The target was peptide deformylase from Pseudothermotoga lettingae, an enzyme that removes the formyl group from the N-terminus of newly made proteins. Its site combined helical surfaces with several loops and short stretches of strand.

Target sequence: MVKKIRLLGDPVLRKKSKNVERVDETTISLIKDLFETMYATDGIGLAAPQIGVSLRIFVMDDGKPRVFINPEIIYKSEEKEIAEEGCLSVPEVFEDVERSKEVTVRYMNEHGEEVEESFVDYSARVVQHEYDHLQGVLFIDLIPSSRRFAIRKKLIEIVRQSQKTDYAERP

Starting minibinder, 70 residues: MSDEEKVRELARFEREEFIKNNPDISEEDKKILEEILEYAVELAKGDQELFKMEADHAIRLTFEGEKFKI

Predicted complex (target, then binder):
């Protein structure tokens, strides 16, 4: 099911997500929701906190769909790259962010198998961006303070929209 | 026919349609297309709509120069 994207201002985006203890029907259903939501919003990655679930899961599709359960970045290259990032949870905001050019991730896949995999360039950037969501970190935390100040009115507007949406959509 | 068999049939149709619409496609790109569609079949687990969403995403990303947001 396509889920609502939680916006900047929602506390779920600032929590440190919890480990998944087992891959069960609920986990598989969540993974399907993440993929469907990601595709419906033209994203290349999506983390569970972005749909309101504080679990250590994100998905990515850089041409191959992957599920990252309880991921741990075990290596980051010293070589870094600056490129523009955006986030579905911070709409209409795009800023240059410095990331490692290569990362190695140890994670569990949807079959419960441990995988160790390296990513480079754009895919490495996506992995680091999505991993940060599980830590309660947004890409706007990584930009220079002068840039964050320059866009502060837009950020405040998004936070107000998030709070307004929560009131309007209460059961 | 099982839901998984129906999705595999859809994948064969999508492959044929893509090749028909791209007659200059290289053998290397045909292999990439086949890998993409197999990933979509595996993801979908018999869900035709999920297959279509992933296949469209991967084709746009790989062959049509689409830039997706993080």
């Amino acid at each position: 099911m396509v889920k609502k994207i939680r916006l900047l201002g929602d506390p779920v985006l600032r929590k440190k997500s919890k480990n998944v203890e087992r891959v069960d029907e609920t986990t598989i259903s969540l993974i399907k929701d993440l993929f469907e939501t990601m595709y419906a919003t033209d994203g290349i990655g999506l983390a569970a906190p972005q749909i309101g679930v504080s679990l250590r899961i994100f998905v990515m599709d850089d041409g191959k769909p992957r599920v990252f359960i309880n991921p741990e970045i075990i290596y980051k290259s010293e070589e870094k790259e600056i490129a523009e990032e955006g986030c579905l949870s911070v709409p209409e905001v795009f800023e240059d962010v410095e990331r490692s050019k290569e990362v190695t991730v140890r994670y569990m896949n949807e079959h419960g198998e441990e995988v160790e995999e390296s990513f480079v360039d754009y895919s490495a950037r996506v992995v680091q961006h999505e991993y940060d969501h599980l830590q309660g970190v947004l890409f706007i935390d990584l930009i220079p303070s002068s840039r964050r100040f320059a866009i502060r009115k837009k950020l405040i507007e998004i936070v107000r929209q998030s709070q307004k949406t929560d009131y309007a959509e209460r059961p | 026919m099982s839901d998984e068999e129906k999705v595999r049939e859809l994948a064969r149709f999508e492959r044929e349609e893509f090749i028909k619409n791209n007659p200059d496609i290289s053998e290397e790109d045909k292999k990439i297309l086949e890998e993409i569609l197999e990933y979509a079949v595996e993801l979908a687990k018999g869900d035709q709509e999920l297959f279509k969403m992933e296949a469209d995403h991967a084709i746009r990303l790989t062959f049509e120069g689409e830039k997706f947001k993080i």

All structures and outcomes were computed rather than measured, each effect coming from a comparison of predicted interfaces. Each mutant was made from, and compared with, the best design so far, called the baseline.

## Mutant 1: Y39E

Here Y39E was examined, and predicted binding was greatly diminished. The binder's tyrosine, in helix 2, had rested against target K64 and P65; with glutamate, the binder could not be placed reliably. A short, charged side chain probably could not cover the proline ring and lysine stalk as an aromatic ring did.

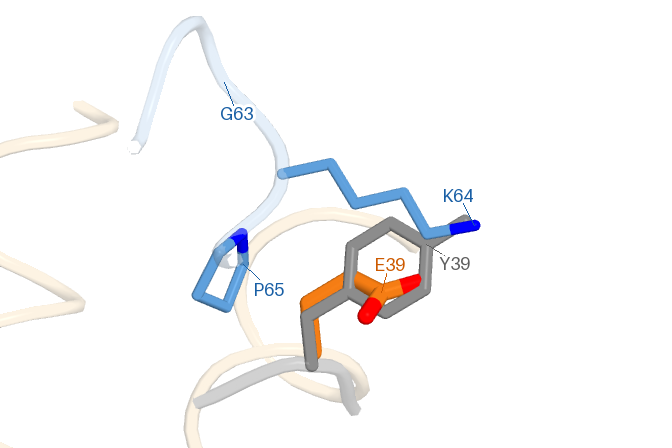
Y39E beside target G63, K64 and P65, with the old side chain gray, the new one orange and target residues blue. The close-ups each come from a single predicted structure, whose polar contacts are dashed; a bond that most other predictions lack is treated as absent in the text.

## Mutant 2: A58G

Set against the baseline, A58G was far inferior in modelled binding. The helix 3 alanine had only grazed target G63, yet the mutant had no dependable binding mode. So small a contact hardly explained this; glycine may have destabilized the helix.

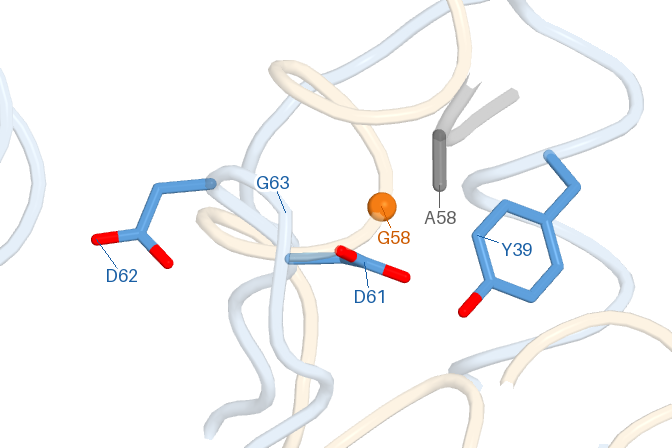
A58G laid onto the baseline pose, near target Y39, D61, D62 and G63.

## Mutant 3: E54L

The E54L mutant was predicted to bind far less tightly than the baseline. The helix 3 glutamate had lain against target Y39 and P65, close to the like charge of D61. Leucine removed that charge, but left the docking uncertain. Its branched, nonpolar bulk may have fitted poorly here.

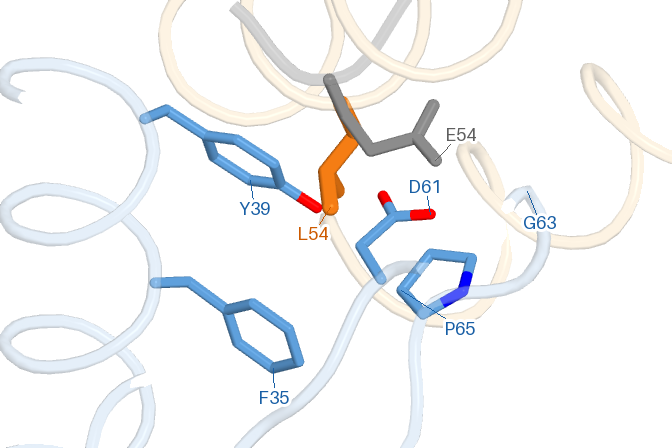
E54L among target F35, Y39, D61, G63 and P65.

## Mutant 4: L43I

L43I was examined next, and it diminished computed binding. In helix 2, leucine had touched target F35, Y39 and P65, whereas isoleucine reached only F35 and P65. Branching nearer the backbone apparently drew the side chain away from the target's tyrosine.

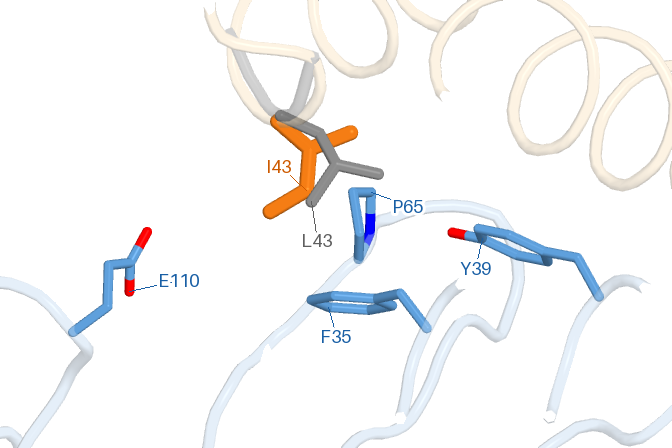
L43I with target F35, Y39 and P65.

## Mutant 5: K45Y

Compared with the baseline, K45Y was far inferior in predicted binding. The lysine, in the loop after helix 2, had made no lasting contact with the target, yet the mutant gave no trustworthy complex. The contacts did not explain the loss.

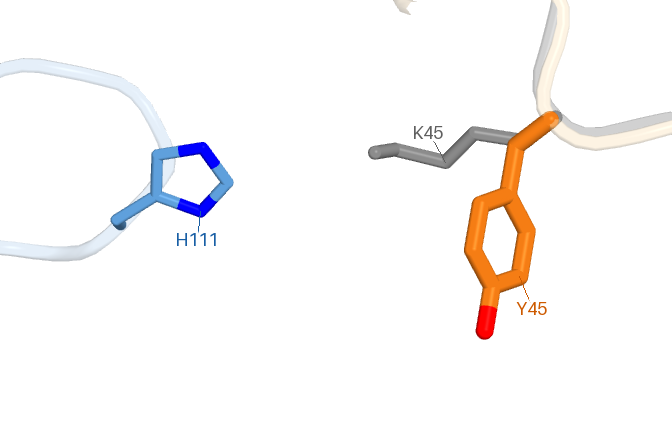
K45Y laid onto the baseline pose, near target H111.

## Mutant 6: D47K

The D47K mutant was expected to bind much less tightly than the baseline. The loop aspartate had formed a salt bridge with target K32, while also lying near the acidic E36. With lysine, no reliable placement emerged. Losing the bridge and facing K32 with a positive charge probably outweighed any attraction to E36.

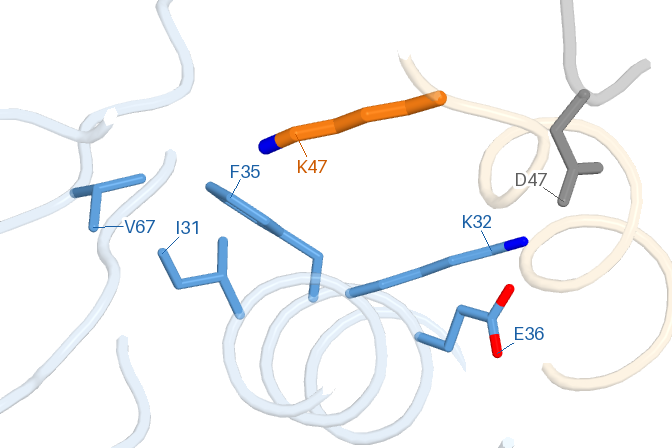
D47K laid onto the baseline pose, near target K32, F35 and E36.

## Mutant 7: H57R

Here H57R was examined, and modelled binding fell sharply. The helix 3 histidine had sat against target Y39 and D61 and hydrogen-bonded to the D61 backbone. Arginine left the binder's position uncertain, suggesting that a long, flexible side chain could not reproduce the compact ring's geometry.

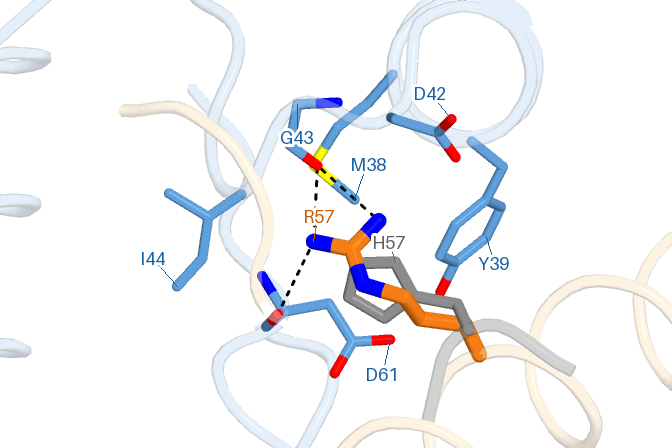
H57R among target Y39, D42, G43, I44 and D61.

## Mutant 8: I70M

Set against the baseline, I70M was far superior in predicted binding, and it was carried forward. The binder's C-terminal isoleucine had nestled among target E85, Y122, R125, V126 and H129. Methionine kept these contacts, reached target I44 and added a backbone-to-backbone hydrogen bond with G86. Binder F68 also gained contact with target I44. The unbranched side chain probably let the tail settle better while remaining hydrophobic.

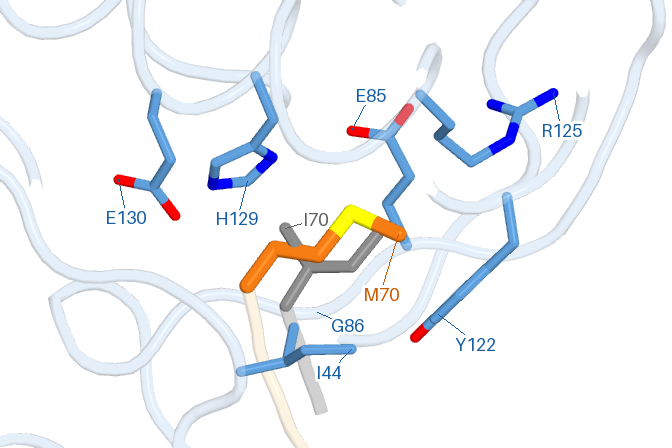
I70M among target I44, E85, G86, Y122, R125 and H129.

## Mutant 9: M53L

The M53L mutant was computed to bind less tightly than the new baseline. From helix 3, methionine had spanned E36, Y39 and A40 on a target helix; leucine touched only Y39. The shorter reach was the likely cause.

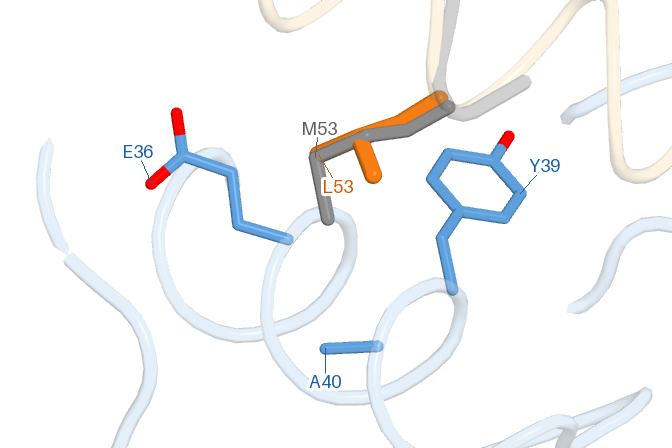
M53L against target E36, Y39 and A40.

## Mutant 10: M70Q

When M70Q was examined, predicted binding was greatly diminished. The terminal glutamine still met target E85, V126 and H129 and hydrogen-bonded to the G86 backbone, but lost I44, Y122 and R125. Although similar to methionine in length, it ended in a polar amide that seemed ill suited to this pocket.

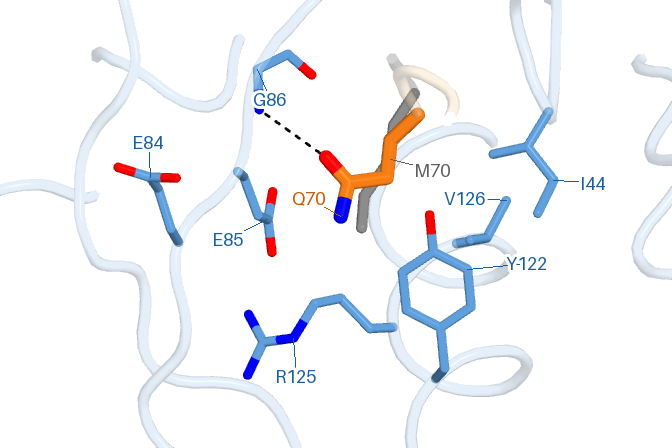
M70Q among target I44, E85, G86, Y122, R125 and V126.

## Mutant 11: R60M

Against the baseline, R60M was far inferior in modelled binding. The helix 3 arginine had made a salt bridge with target D42, and with neutral methionine the complex could not be modelled with confidence. That charge pair probably helped to position the helix.

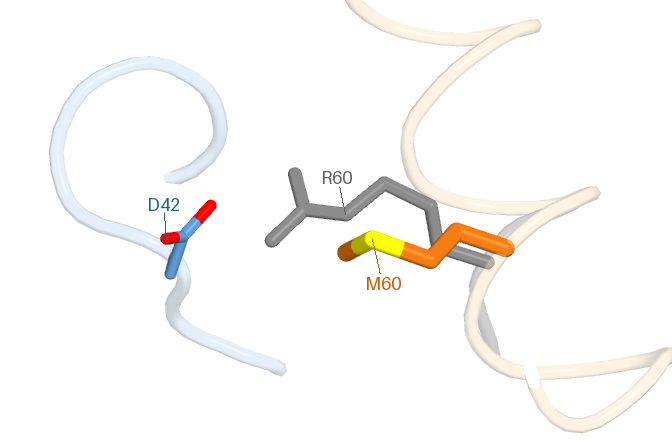
R60M laid onto the baseline pose, beside target D42.

## Mutant 12: I36H

The I36H mutant was predicted to bind more tightly than the baseline, and the replacement was kept alongside I70M. In helix 2, isoleucine had only brushed target G63. Histidine lay against it and hydrogen-bonded to its backbone. Glycine leaves its backbone accessible, which plausibly suited a polar ring better than a hydrocarbon.

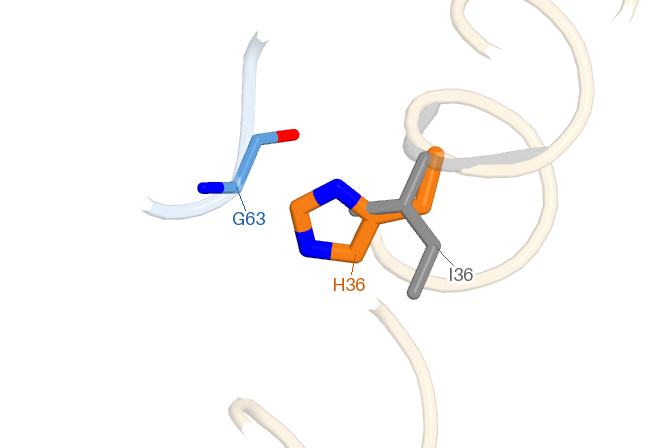
I36H beside target G63.

## Mutant 13: H57R

Here H57R was examined on the I36H+I70M baseline, and computed binding was again greatly diminished. Arginine stayed against target Y39 but left D61, hydrogen-bonding to the G43 backbone instead. Binder L61 also lost contact with target I44. The new bond apparently could not make up for the histidine's hold on the D61 loop.

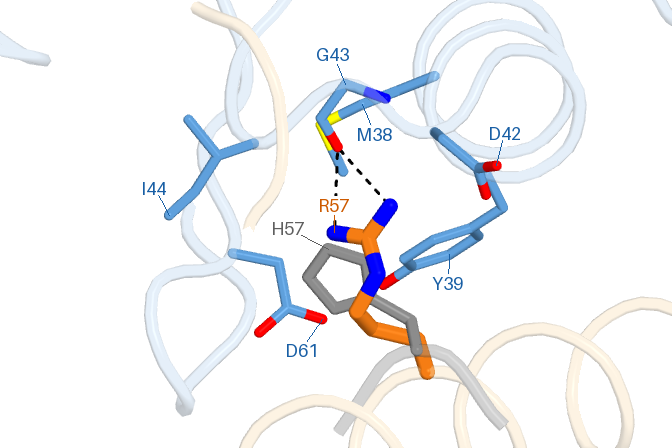
H57R with target M38, Y39, D42, G43, I44 and D61.

## Mutant 14: E54A

Set against the baseline, E54A was superior in predicted binding, and it too was carried forward. Alanine kept the contact with target Y39, gave up P65 and removed the negative charge near D61. Relief of that repulsion probably helped. Leucine had also removed the charge, on an earlier baseline, so small size seemed to matter as well.

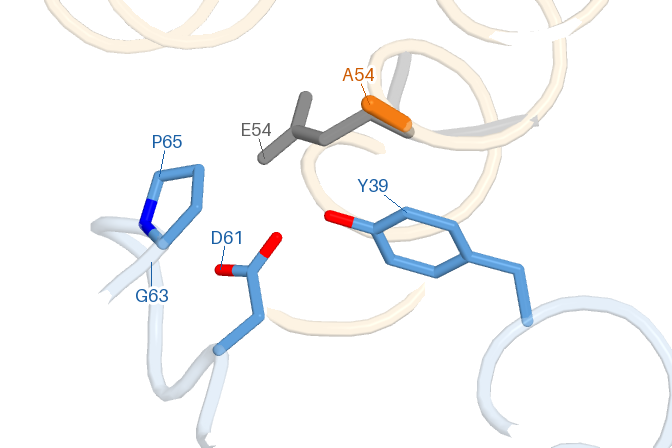
E54A among target Y39, D61, G63 and P65.

## Mutant 15: L61Y

The L61Y mutant was expected to bind about as tightly as the baseline, and leucine was retained. Either residue reached from helix 3 to target I44 and D62. The ring and hydroxyl found no new partner, consistent with the lack of change.

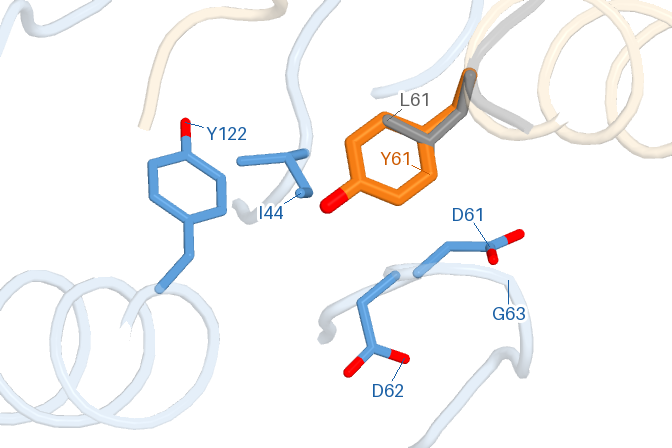
L61Y near target I44, D61, D62 and Y122.

## Mutant 16: F68R

Here F68R was examined, and modelled binding was diminished. In the binder's tail, phenylalanine had covered target D42, G43 and I44, with its backbone hydrogen-bonded to Y122. Arginine kept I44 and formed a salt bridge with D42, but lost G43 and the Y122 bond. Binder K69 also lost its backbone hydrogen bond with target D42. The ring probably seated the tail better than the added charge pair did.

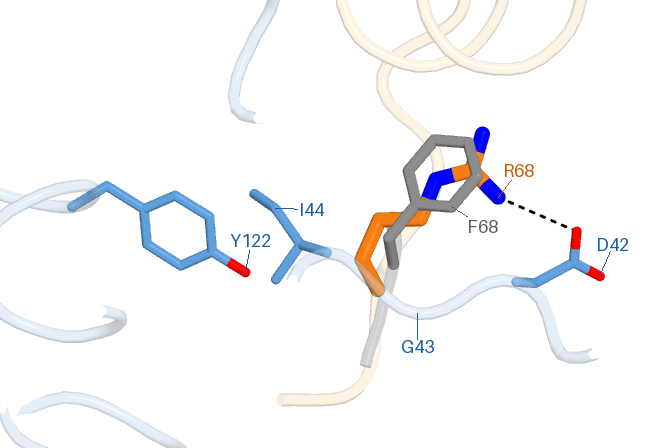
F68R beside target D42, G43, I44 and Y122.

## Mutant 17: M70S

Compared with the baseline, M70S was inferior in predicted binding. Serine kept the contact with target H129 and the G86 backbone bond, and added hydrogen bonds with Q50, L88 and E130, but lost E85, Y122, R125 and V126. Elsewhere, binder F68 left target D42, G43 and I44 for E85, while binder H57 and K67 gained target I44 and F94, respectively. The new interactions seemed to compensate only partly for the lost packing.

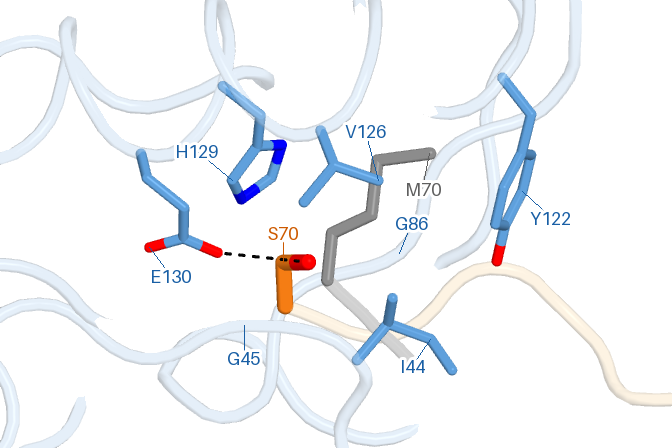
M70S among target G86, Y122, V126, H129 and E130.

## The resulting design

The best design overall was I36H+E54A+I70M. Its predicted binding was far better than that of the start, and its interface was modelled with confidence.

Final sequence: MSDEEKVRELARFEREEFIKNNPDISEEDKKILEEHLEYAVELAKGDQELFKMAADHAIRLTFEGEKFKM

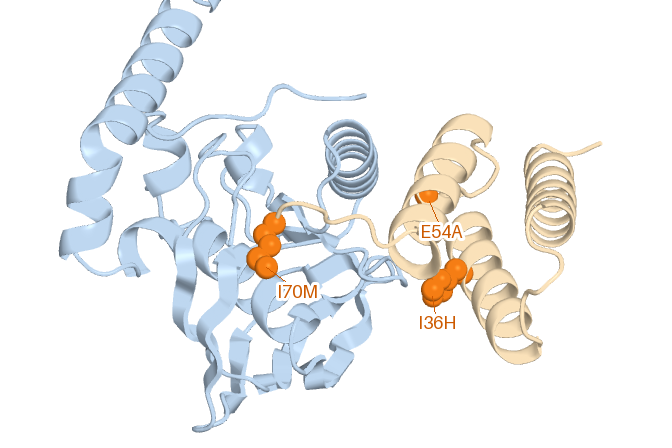
The whole final complex, with the target pale blue, the binder pale orange and the side chains of I36H+E54A+I70M as orange spheres.

## What the target wanted

In the binder's tail, the predictions favored methionine at 70, unbranched and hydrophobic, against target Y122, R125, V126 and H129, with its backbone bonded to G86. They also favored aromatic F68 over the target's D42–I44 loop.

Along the binder's helices, they favored aromatic Y39 against target K64 and P65, and nonpolar side chains with enough reach, L43 and M53, around target Y39. Histidines at binder 36 and 57 bonded to the backbone of the target's D61–G63 loop, and alanine suited binder 54 and 58. Binder D47 and R60 supplied opposite charges for target K32 and D42, while binder 61 accepted leucine or tyrosine.

The predictions argued against breaking either salt bridge, and against even conservative replacements such as L43I and M53L. Also disfavored in the binder were glutamate at 39, tyrosine at 45, leucine at 54, glycine at 58, arginine at 57 or 68, and polar glutamine or serine in place of the terminal methionine.